Q: The target is an HTH araC/xylS-type domain-containing protein from Opitutae bacterium.

Target sequence: MVGIIGTVRPYGDGELKWERDDEIGRAVSFIRKNFRKELAIADLIKVSRLNHRKLHRGFVELFGVAPMQFITRTRIEAACDDLLTTSKKLSDIAKENGFYDQSSFTQHFRRQMGITPLKYRKQKGFNYLNYFI

Starting minibinder: MISIRLLVAFAINGLRKRVKNTNPEAYRRVEELAEEFREKGSKEENRIEIFEKLVDLFRELRAQ

Here is the predicted structure of the unmutated complex.
Amino acid sequence: MVGIIGTVRPYGDGELKWERDDEIGRAVSFIRKNFRKELAIADLIKVSRLNHRKLHRGFVELFGVAPMQFITRTRIEAACDDLLTTSKKLSDIAKENGFYDQSSFTQHFRRQMGITPLKYRKQKGFNYLNYFI
Amino acid sequence: MISIRLLVAFAINGLRKRVKNTNPEAYRRVEELAEEFREKGSKEENRIEIFEKLVDLFRELRAQ
């Protein structure tokens, strides 16, 4: 029975069983695969089969943030990786991670991280695990 | 790509906020998982196990 039920790939691809089997988990799976693109709450409603109210409640109860805040923080996490591992321009990192422009990216990044994306890159980051918990 | 690290961090913070002043035992369990994450969370298998425990706790709290 291993690897047949509810999976597109057999093993070792990093997807949690919860992401397949849970209504909020399916929304998270969709965000994980699509956060770099334009992404709407309607997409999450569709894949989770929850209405807007239940989707919002589920994210707040489990993660402490609304679905759009979850998406934004996901984009910031990926941008941190790009800032440290590439020499791409800040404007390119912003667009490639789903932000409208560099200004919006910098604003969200500063709110989330406490410093600008440029400063984060110059300092070679910091222990991000400690920052979140 | 969303890391499992981020999922764990979100769930710790979400559950912590929910139980801090209302459920001392659940709060202790969340804080123990947070410490486990700080100590062992560099390895993906440990992050997965911790996240599963957080989801289990979440489901227990909703059943009350």

A: All structures and effects on binding here are computed predictions, presumably reasonable guesses but not measurements.

Q: If the binder mutation Arg62→Gln is made, would you call the result stronger or weaker?

A: Much weaker, by prediction. Neither side chain at this helix 3 position holds a steady contact with the target, so the contacts don't explain the drop.

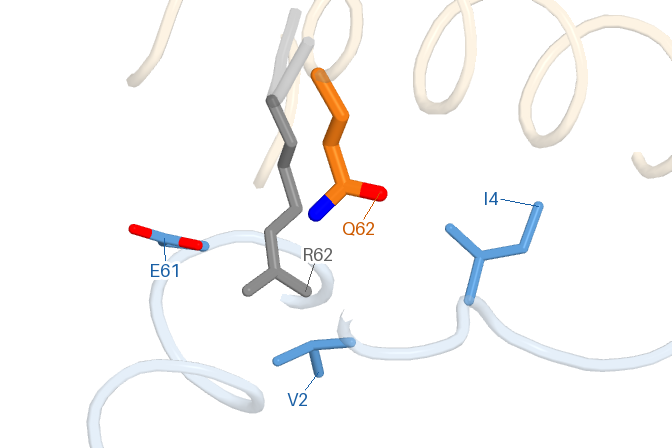
Arg62→Gln with target Val2, Ile4 and Glu61, showing the old side chain in gray, the new in orange and target residues in blue. Here and below, any dashes link polar atoms that lie close in one sampled model; the text counts only contacts that most of the models share.

Q: Does Arg59→Met improve recognition of the target?

A: No, predicted recognition worsens sharply. Arg59, on binder helix 3, forms a salt bridge with target Asp22. The variant cannot be placed reliably, which suggests that this charge pair, impossible for methionine, helps anchor the binder.

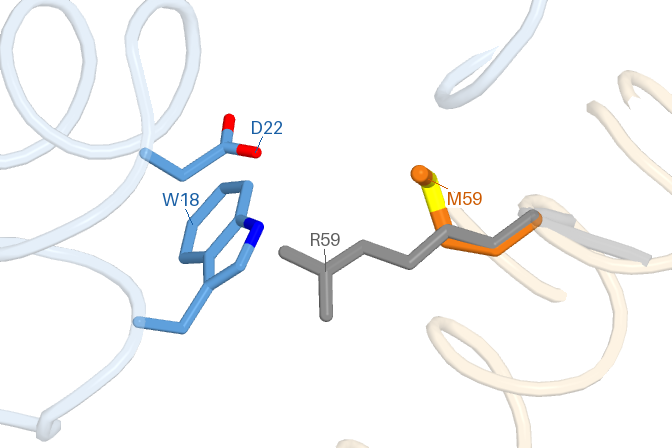
Arg59→Met, laid onto the baseline pose, with target Trp18 and Asp22.

Q: Is the Ala11→Ser variant a stronger binder?

A: No, it is expected to bind about as well. Either small residue on helix 1 only grazes target Leu62 and Phe63. Elsewhere, binder Leu6 gains contact with target Arg73, while binder Phe51 loses target Phe63.

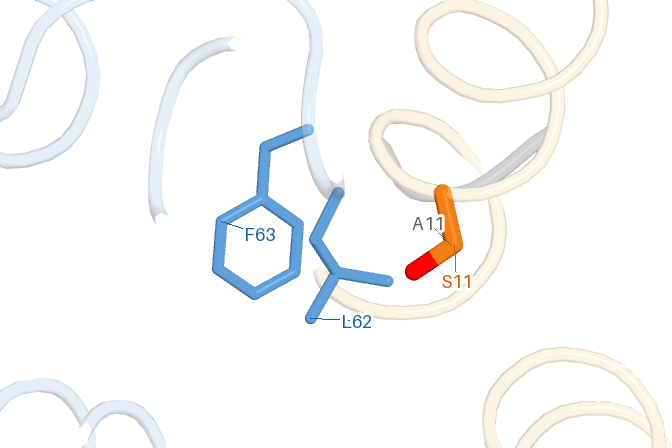
Ala11→Ser with target Leu62 and Phe63.

Q: What do Ala34→Gly and Val55→Ala together do to affinity?

A: They greatly reduce predicted affinity, leaving no reliable pose. In the baseline, Ala34 on helix 2 brushes target Ile133, and Val55 on helix 3 rests against target Trp18. Glycine may loosen its helix and alanine may cover the tryptophan poorly, but this trial cannot separate them.

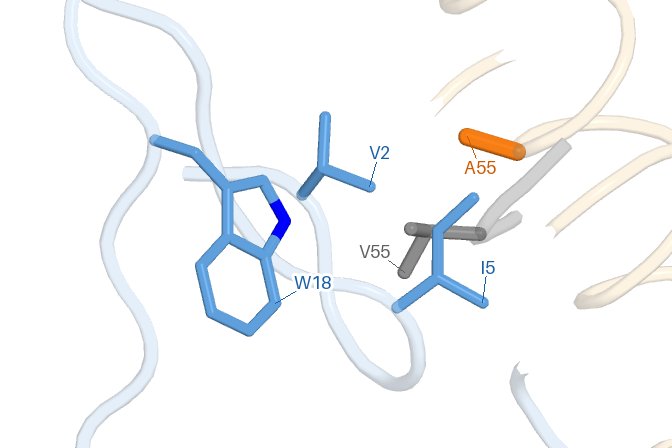
Val55→Ala with target Val2, Ile5 and Trp18.

Q: With Met1→Ser and Ala9→Arg, would you call the binder stronger or weaker?

A: Stronger in the prediction, and this becomes the baseline. On helix 1, Ala9 lies against target Phe132, whereas Arg9 meets target Ile133 and forms a salt bridge with Glu77. At the binder's tip, Met1 skims target Arg32, Phe35 and Arg36, while Ser1 has no lasting contact. Binder Arg5 loses target Leu129, and binder Ile12 and Phe37 lose Ile133. The salt bridge plausibly explains the gain, though neither mutation is tested alone.

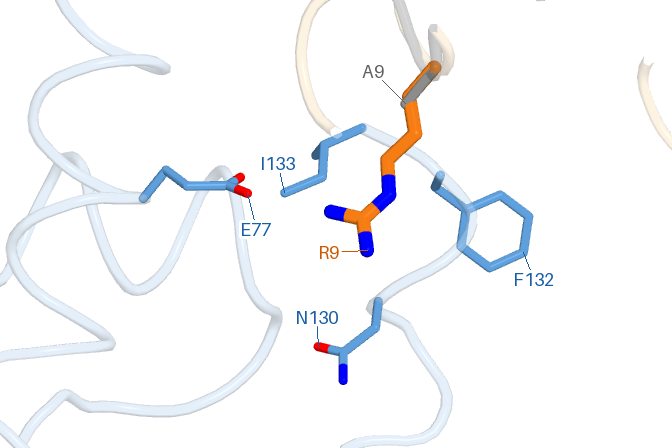
Ala9→Arg with target Glu77, Asn130, Phe132 and Ile133.

Q: Does Glu44→Tyr confer better recognition?

A: No, modelled recognition is far worse. Glu44 on helix 3 hardly reaches target Gly12, while tyrosine leans on Gly14 in a target loop. The binder shifts: its Ile2 gains target Phe70, but its Leu7 and Ala11 lose target Val28 and Phe63, respectively. Accommodating the ring may unseat helix 1.

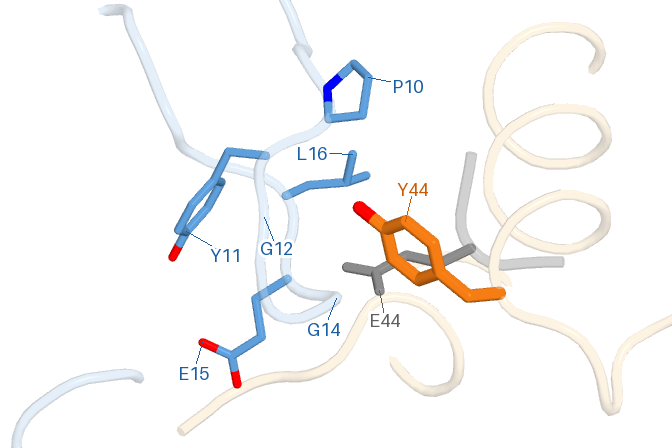
Glu44→Tyr with target residues including Gly12, Gly14 and Leu16.

Q: Is the Phe10→Met variant a stronger binder?

A: Yes, it is predicted to be stronger and becomes the baseline. Both side chains, on helix 1, nestle against target Phe63, Val65, Phe70 and Arg73. The partners are unchanged, so it is only an inference that flexible methionine fits this largely hydrophobic patch better.

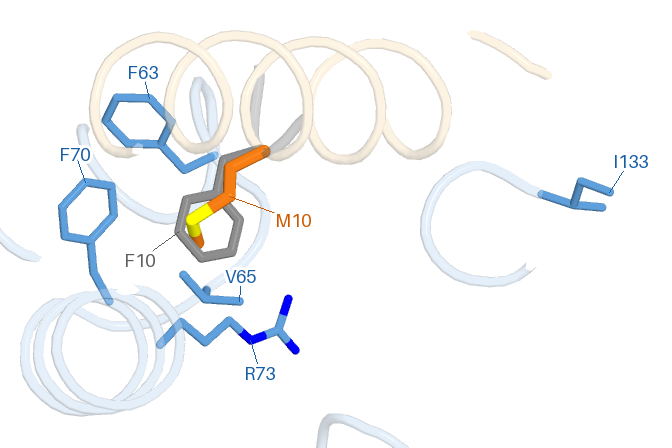
Phe10→Met with target Phe63, Val65, Phe70, Arg73 and Ile133.

Q: What does Leu6→Phe do to affinity?

A: It raises computed affinity and is carried forward. In the baseline, Leu6 on helix 1 touches target Thr74; phenylalanine also reaches Phe70, Arg73 and Glu77. The broad ring probably covers this target helix more fully, although binder Phe51 loses contact with target Phe63.

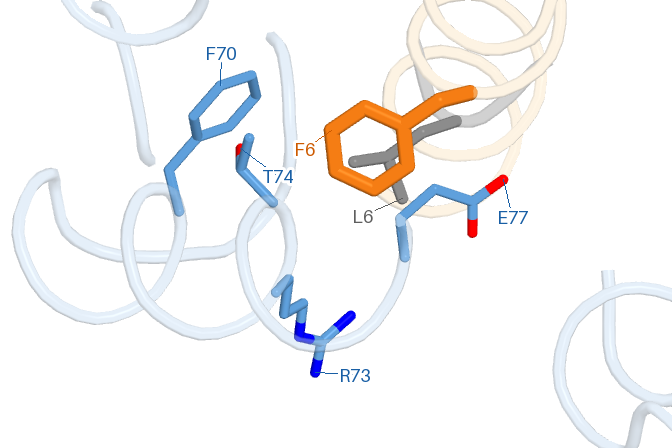
Leu6→Phe with target Phe70, Arg73, Thr74 and Glu77.

Q: Would Ile2→Met make the binder stronger or weaker?

A: Neither; predicted binding is comparable, so the baseline stays. Ile2, at the start of helix 1, touches target Glu77. Methionine instead lies against target Val28, Ile31, Arg32, Phe70 and Thr74, with a backbone hydrogen bond to Arg32. The contacts don't explain why this wider reach brings no gain.

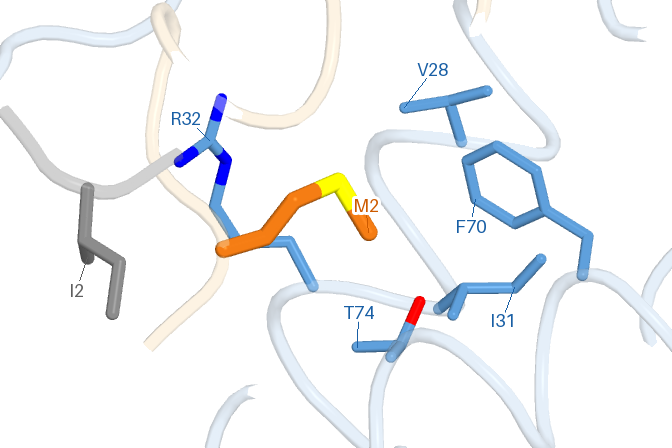
Ile2→Met, with the old binder laid onto the new pose, beside target Val28, Ile31, Arg32, Phe70 and Thr74.

Q: Do Ser1→Tyr and Arg62→Met together improve recognition?

A: No, predicted recognition worsens. Unlike serine, Tyr1 engages target Leu16 and Lys33. Binder Arg62 in this baseline pairs with target Glu61, close to the like-charged Arg57; methionine touches both but forms no salt bridge. The pose shifts, bringing binder Ser3 and Ile4 into hydrogen bonds with target Glu15. Meanwhile, binder Ile48 and Phe51 leave target Leu16, and binder Val55 leaves target Trp18. That loss of helix 3 packing may be the cost, and either mutation could cause it.

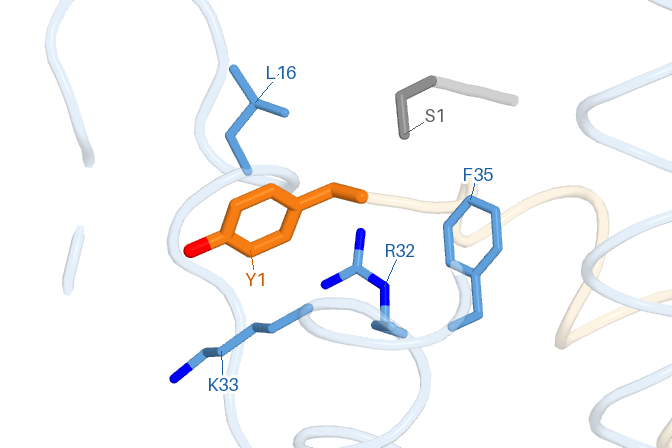
Ser1→Tyr, with the old binder laid onto the new pose, beside target Leu16, Arg32, Lys33 and Phe35.

Q: Is the Met10→Tyr variant a stronger binder?

A: No, it is modelled as weaker. Met10 now contacts target Phe63, Phe70 and Arg73; tyrosine trades Phe70 for Val65 and adds a hydrogen bond to Arg73. Binder Ile2, Leu7 and Arg62 lose target Glu77, Val28 and Glu61, respectively. Since phenylalanine also trails methionine, this site seems to prefer a slim, flexible side chain to a ring.

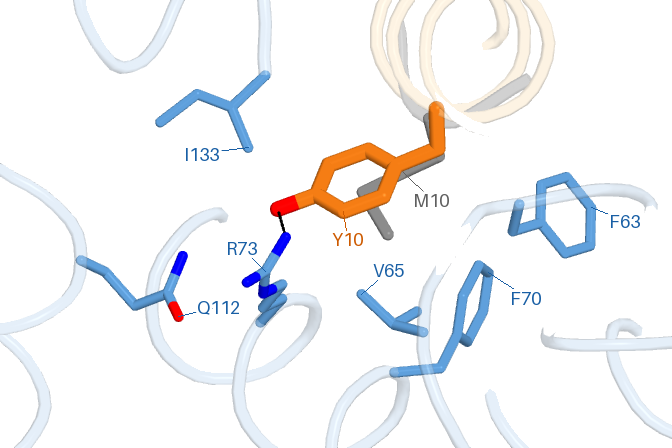
Met10→Tyr with target residues including Phe63, Val65, Phe70 and Arg73.

Q: What do Phe6→His and Leu15→Glu, both on helix 1, do to affinity?

A: They sharply reduce expected affinity. Histidine keeps target Arg73 and Glu77 and hydrogen-bonds to Thr74, but gives up Phe70. Leu15 lightly touches target Glu61 and Leu62, whereas glutamate finds no steady partner. Binder Lys17 also loses its hydrogen bond to target Gly64, and binder Arg18 its packing against Glu61. Lost aromatic packing, repulsion from Glu61, or both could be responsible.

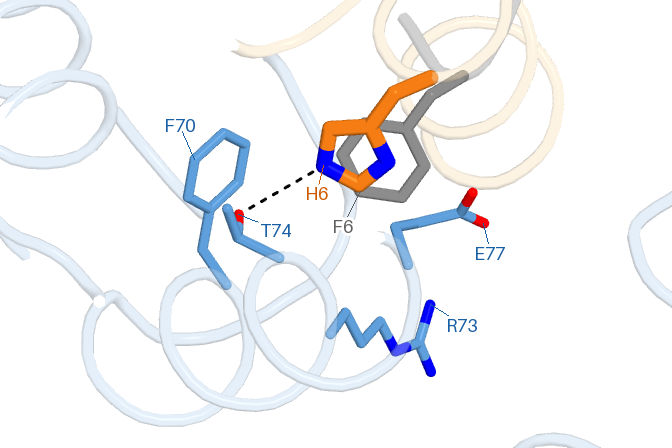
Phe6→His with target Phe70, Arg73, Thr74 and Glu77.

Q: With Phe51→Met, would you call the result stronger or weaker?

A: Neither; the prediction is much as before, and Phe51 stays. Both helix 3 residues sit against target Leu16 and Trp18, and binder Leu15 gains contact with target Leu62. A ring appears unnecessary for covering this hydrophobic patch.

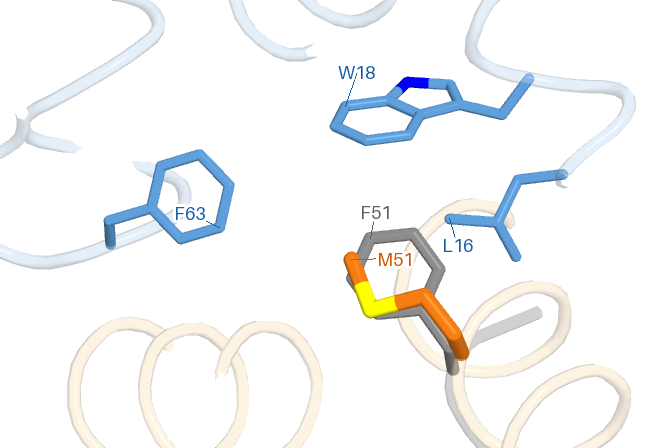
Phe51→Met with target Leu16, Trp18 and Phe63.

Q: Does Ile12→Arg improve recognition?

A: No, computed recognition worsens greatly. Ile12 on helix 1 has no stable target contact, and arginine only brushes target Phe132, yet the binder moves. Its Arg9 and Leu15 gain target Phe132 and Leu62, while its Ile2, Lys17 and Phe51 lose target Glu77, Gly64 and Leu16, respectively. Isoleucine may support the binder's own fold.

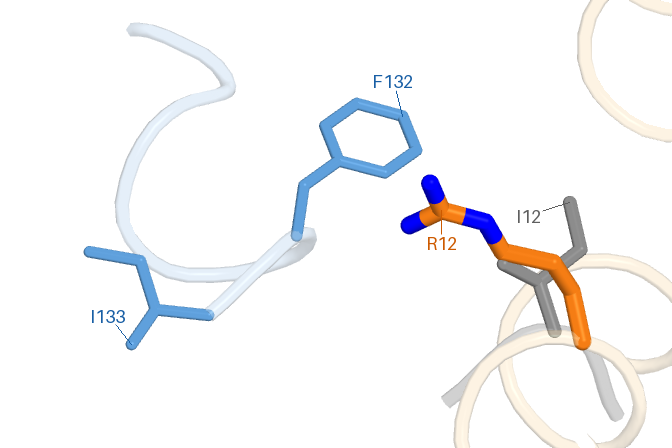
Ile12→Arg with target Phe132 and Ile133.

Q: Is the Gly14→Leu variant a stronger binder?

A: No, it is predicted to be far weaker, with no dependable placement. This helix 1 glycine just skims target Glu61, Leu62, Phe63 and Gly64, where there is probably no room for a bulky side chain.

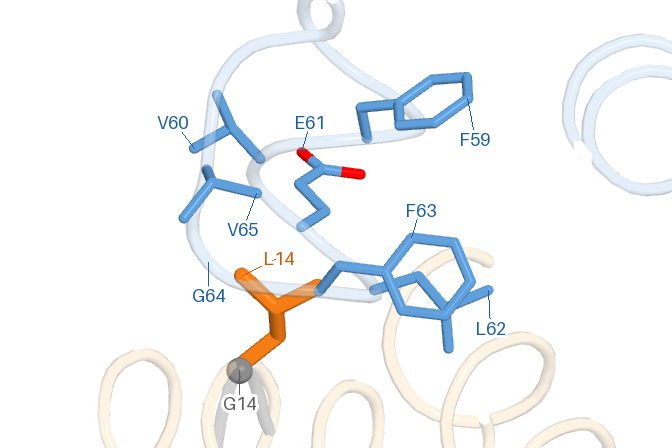
Gly14→Leu, laid onto the baseline pose, with target Phe59 through Val65.

Q: What does Ile48→Val do to affinity?

A: It leaves predicted affinity about the same, so Ile48 stays. Both helix 3 residues contact target Leu16, suggesting that the shorter branch suffices. Binder Leu15 also picks up target Leu62.

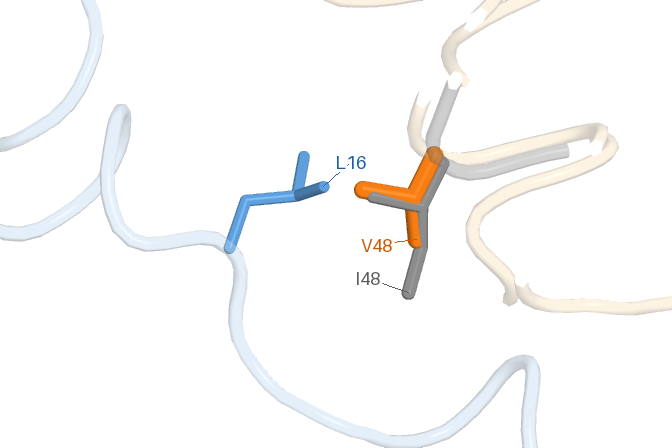
Ile48→Val with target Leu16.

Q: Would Lys17→Glu give a stronger or weaker binder?

A: Neither; modelled binding is comparable, and the baseline stands. Lys17 on helix 1 touches target Gly64 and hydrogen-bonds to its backbone. Glutamate keeps no steady contact, so that bond seems to contribute little.

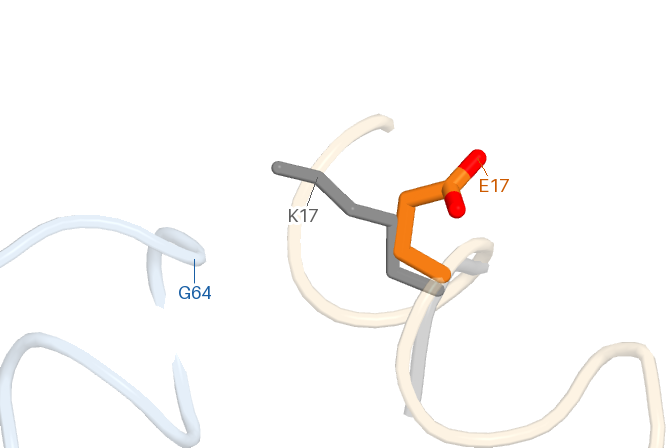
Lys17→Glu with target Gly64.

Q: Which design is best overall?

A: The one carrying Met1→Ser, Leu6→Phe, Ala9→Arg and Phe10→Met. It is predicted to bind far better than the start, with a confidently modelled interface.

Final sequence: SISIRFLVRMAINGLRKRVKNTNPEAYRRVEELAEEFREKGSKEENRIEIFEKLVDLFRELRAQ

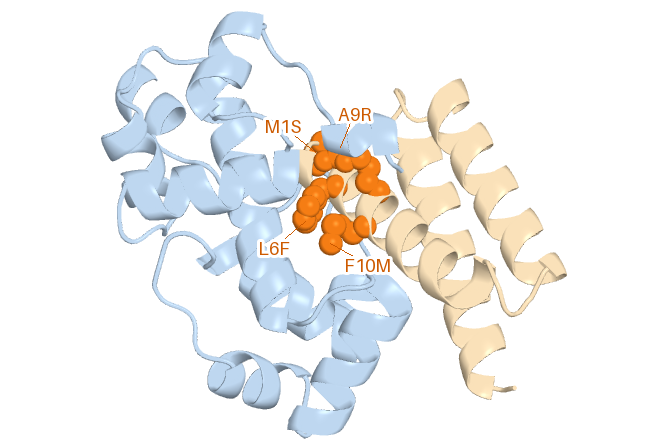
The final complex, with the target pale blue, the binder pale orange and side chains that differ from the start as orange spheres.

Q: What does this target want from a binder?

A: On binder helix 1, the predictions favor hydrophobic cover for the patch around target Phe63, Phe70 and Arg73, with phenylalanine at position 6 and flexible methionine at 10. They also favor glycine at 14 and probably arginine at 9, opposite target Glu77, while either alanine or serine serves at 11.

On helix 3, they favor hydrophobic residues at 48, 51 and 55 against target Leu16 and Trp18, with some freedom of shape at 48 and 51. Arginines at 59 and 62 complement target Asp22 and Glu61.

The predictions argue against leucine at binder position 14, tyrosine at 10 or 44, arginine at 12, and neutral replacements for Arg59 or Arg62. Extra contacts alone are a poor guide, especially when they pull the binder away from its existing packing.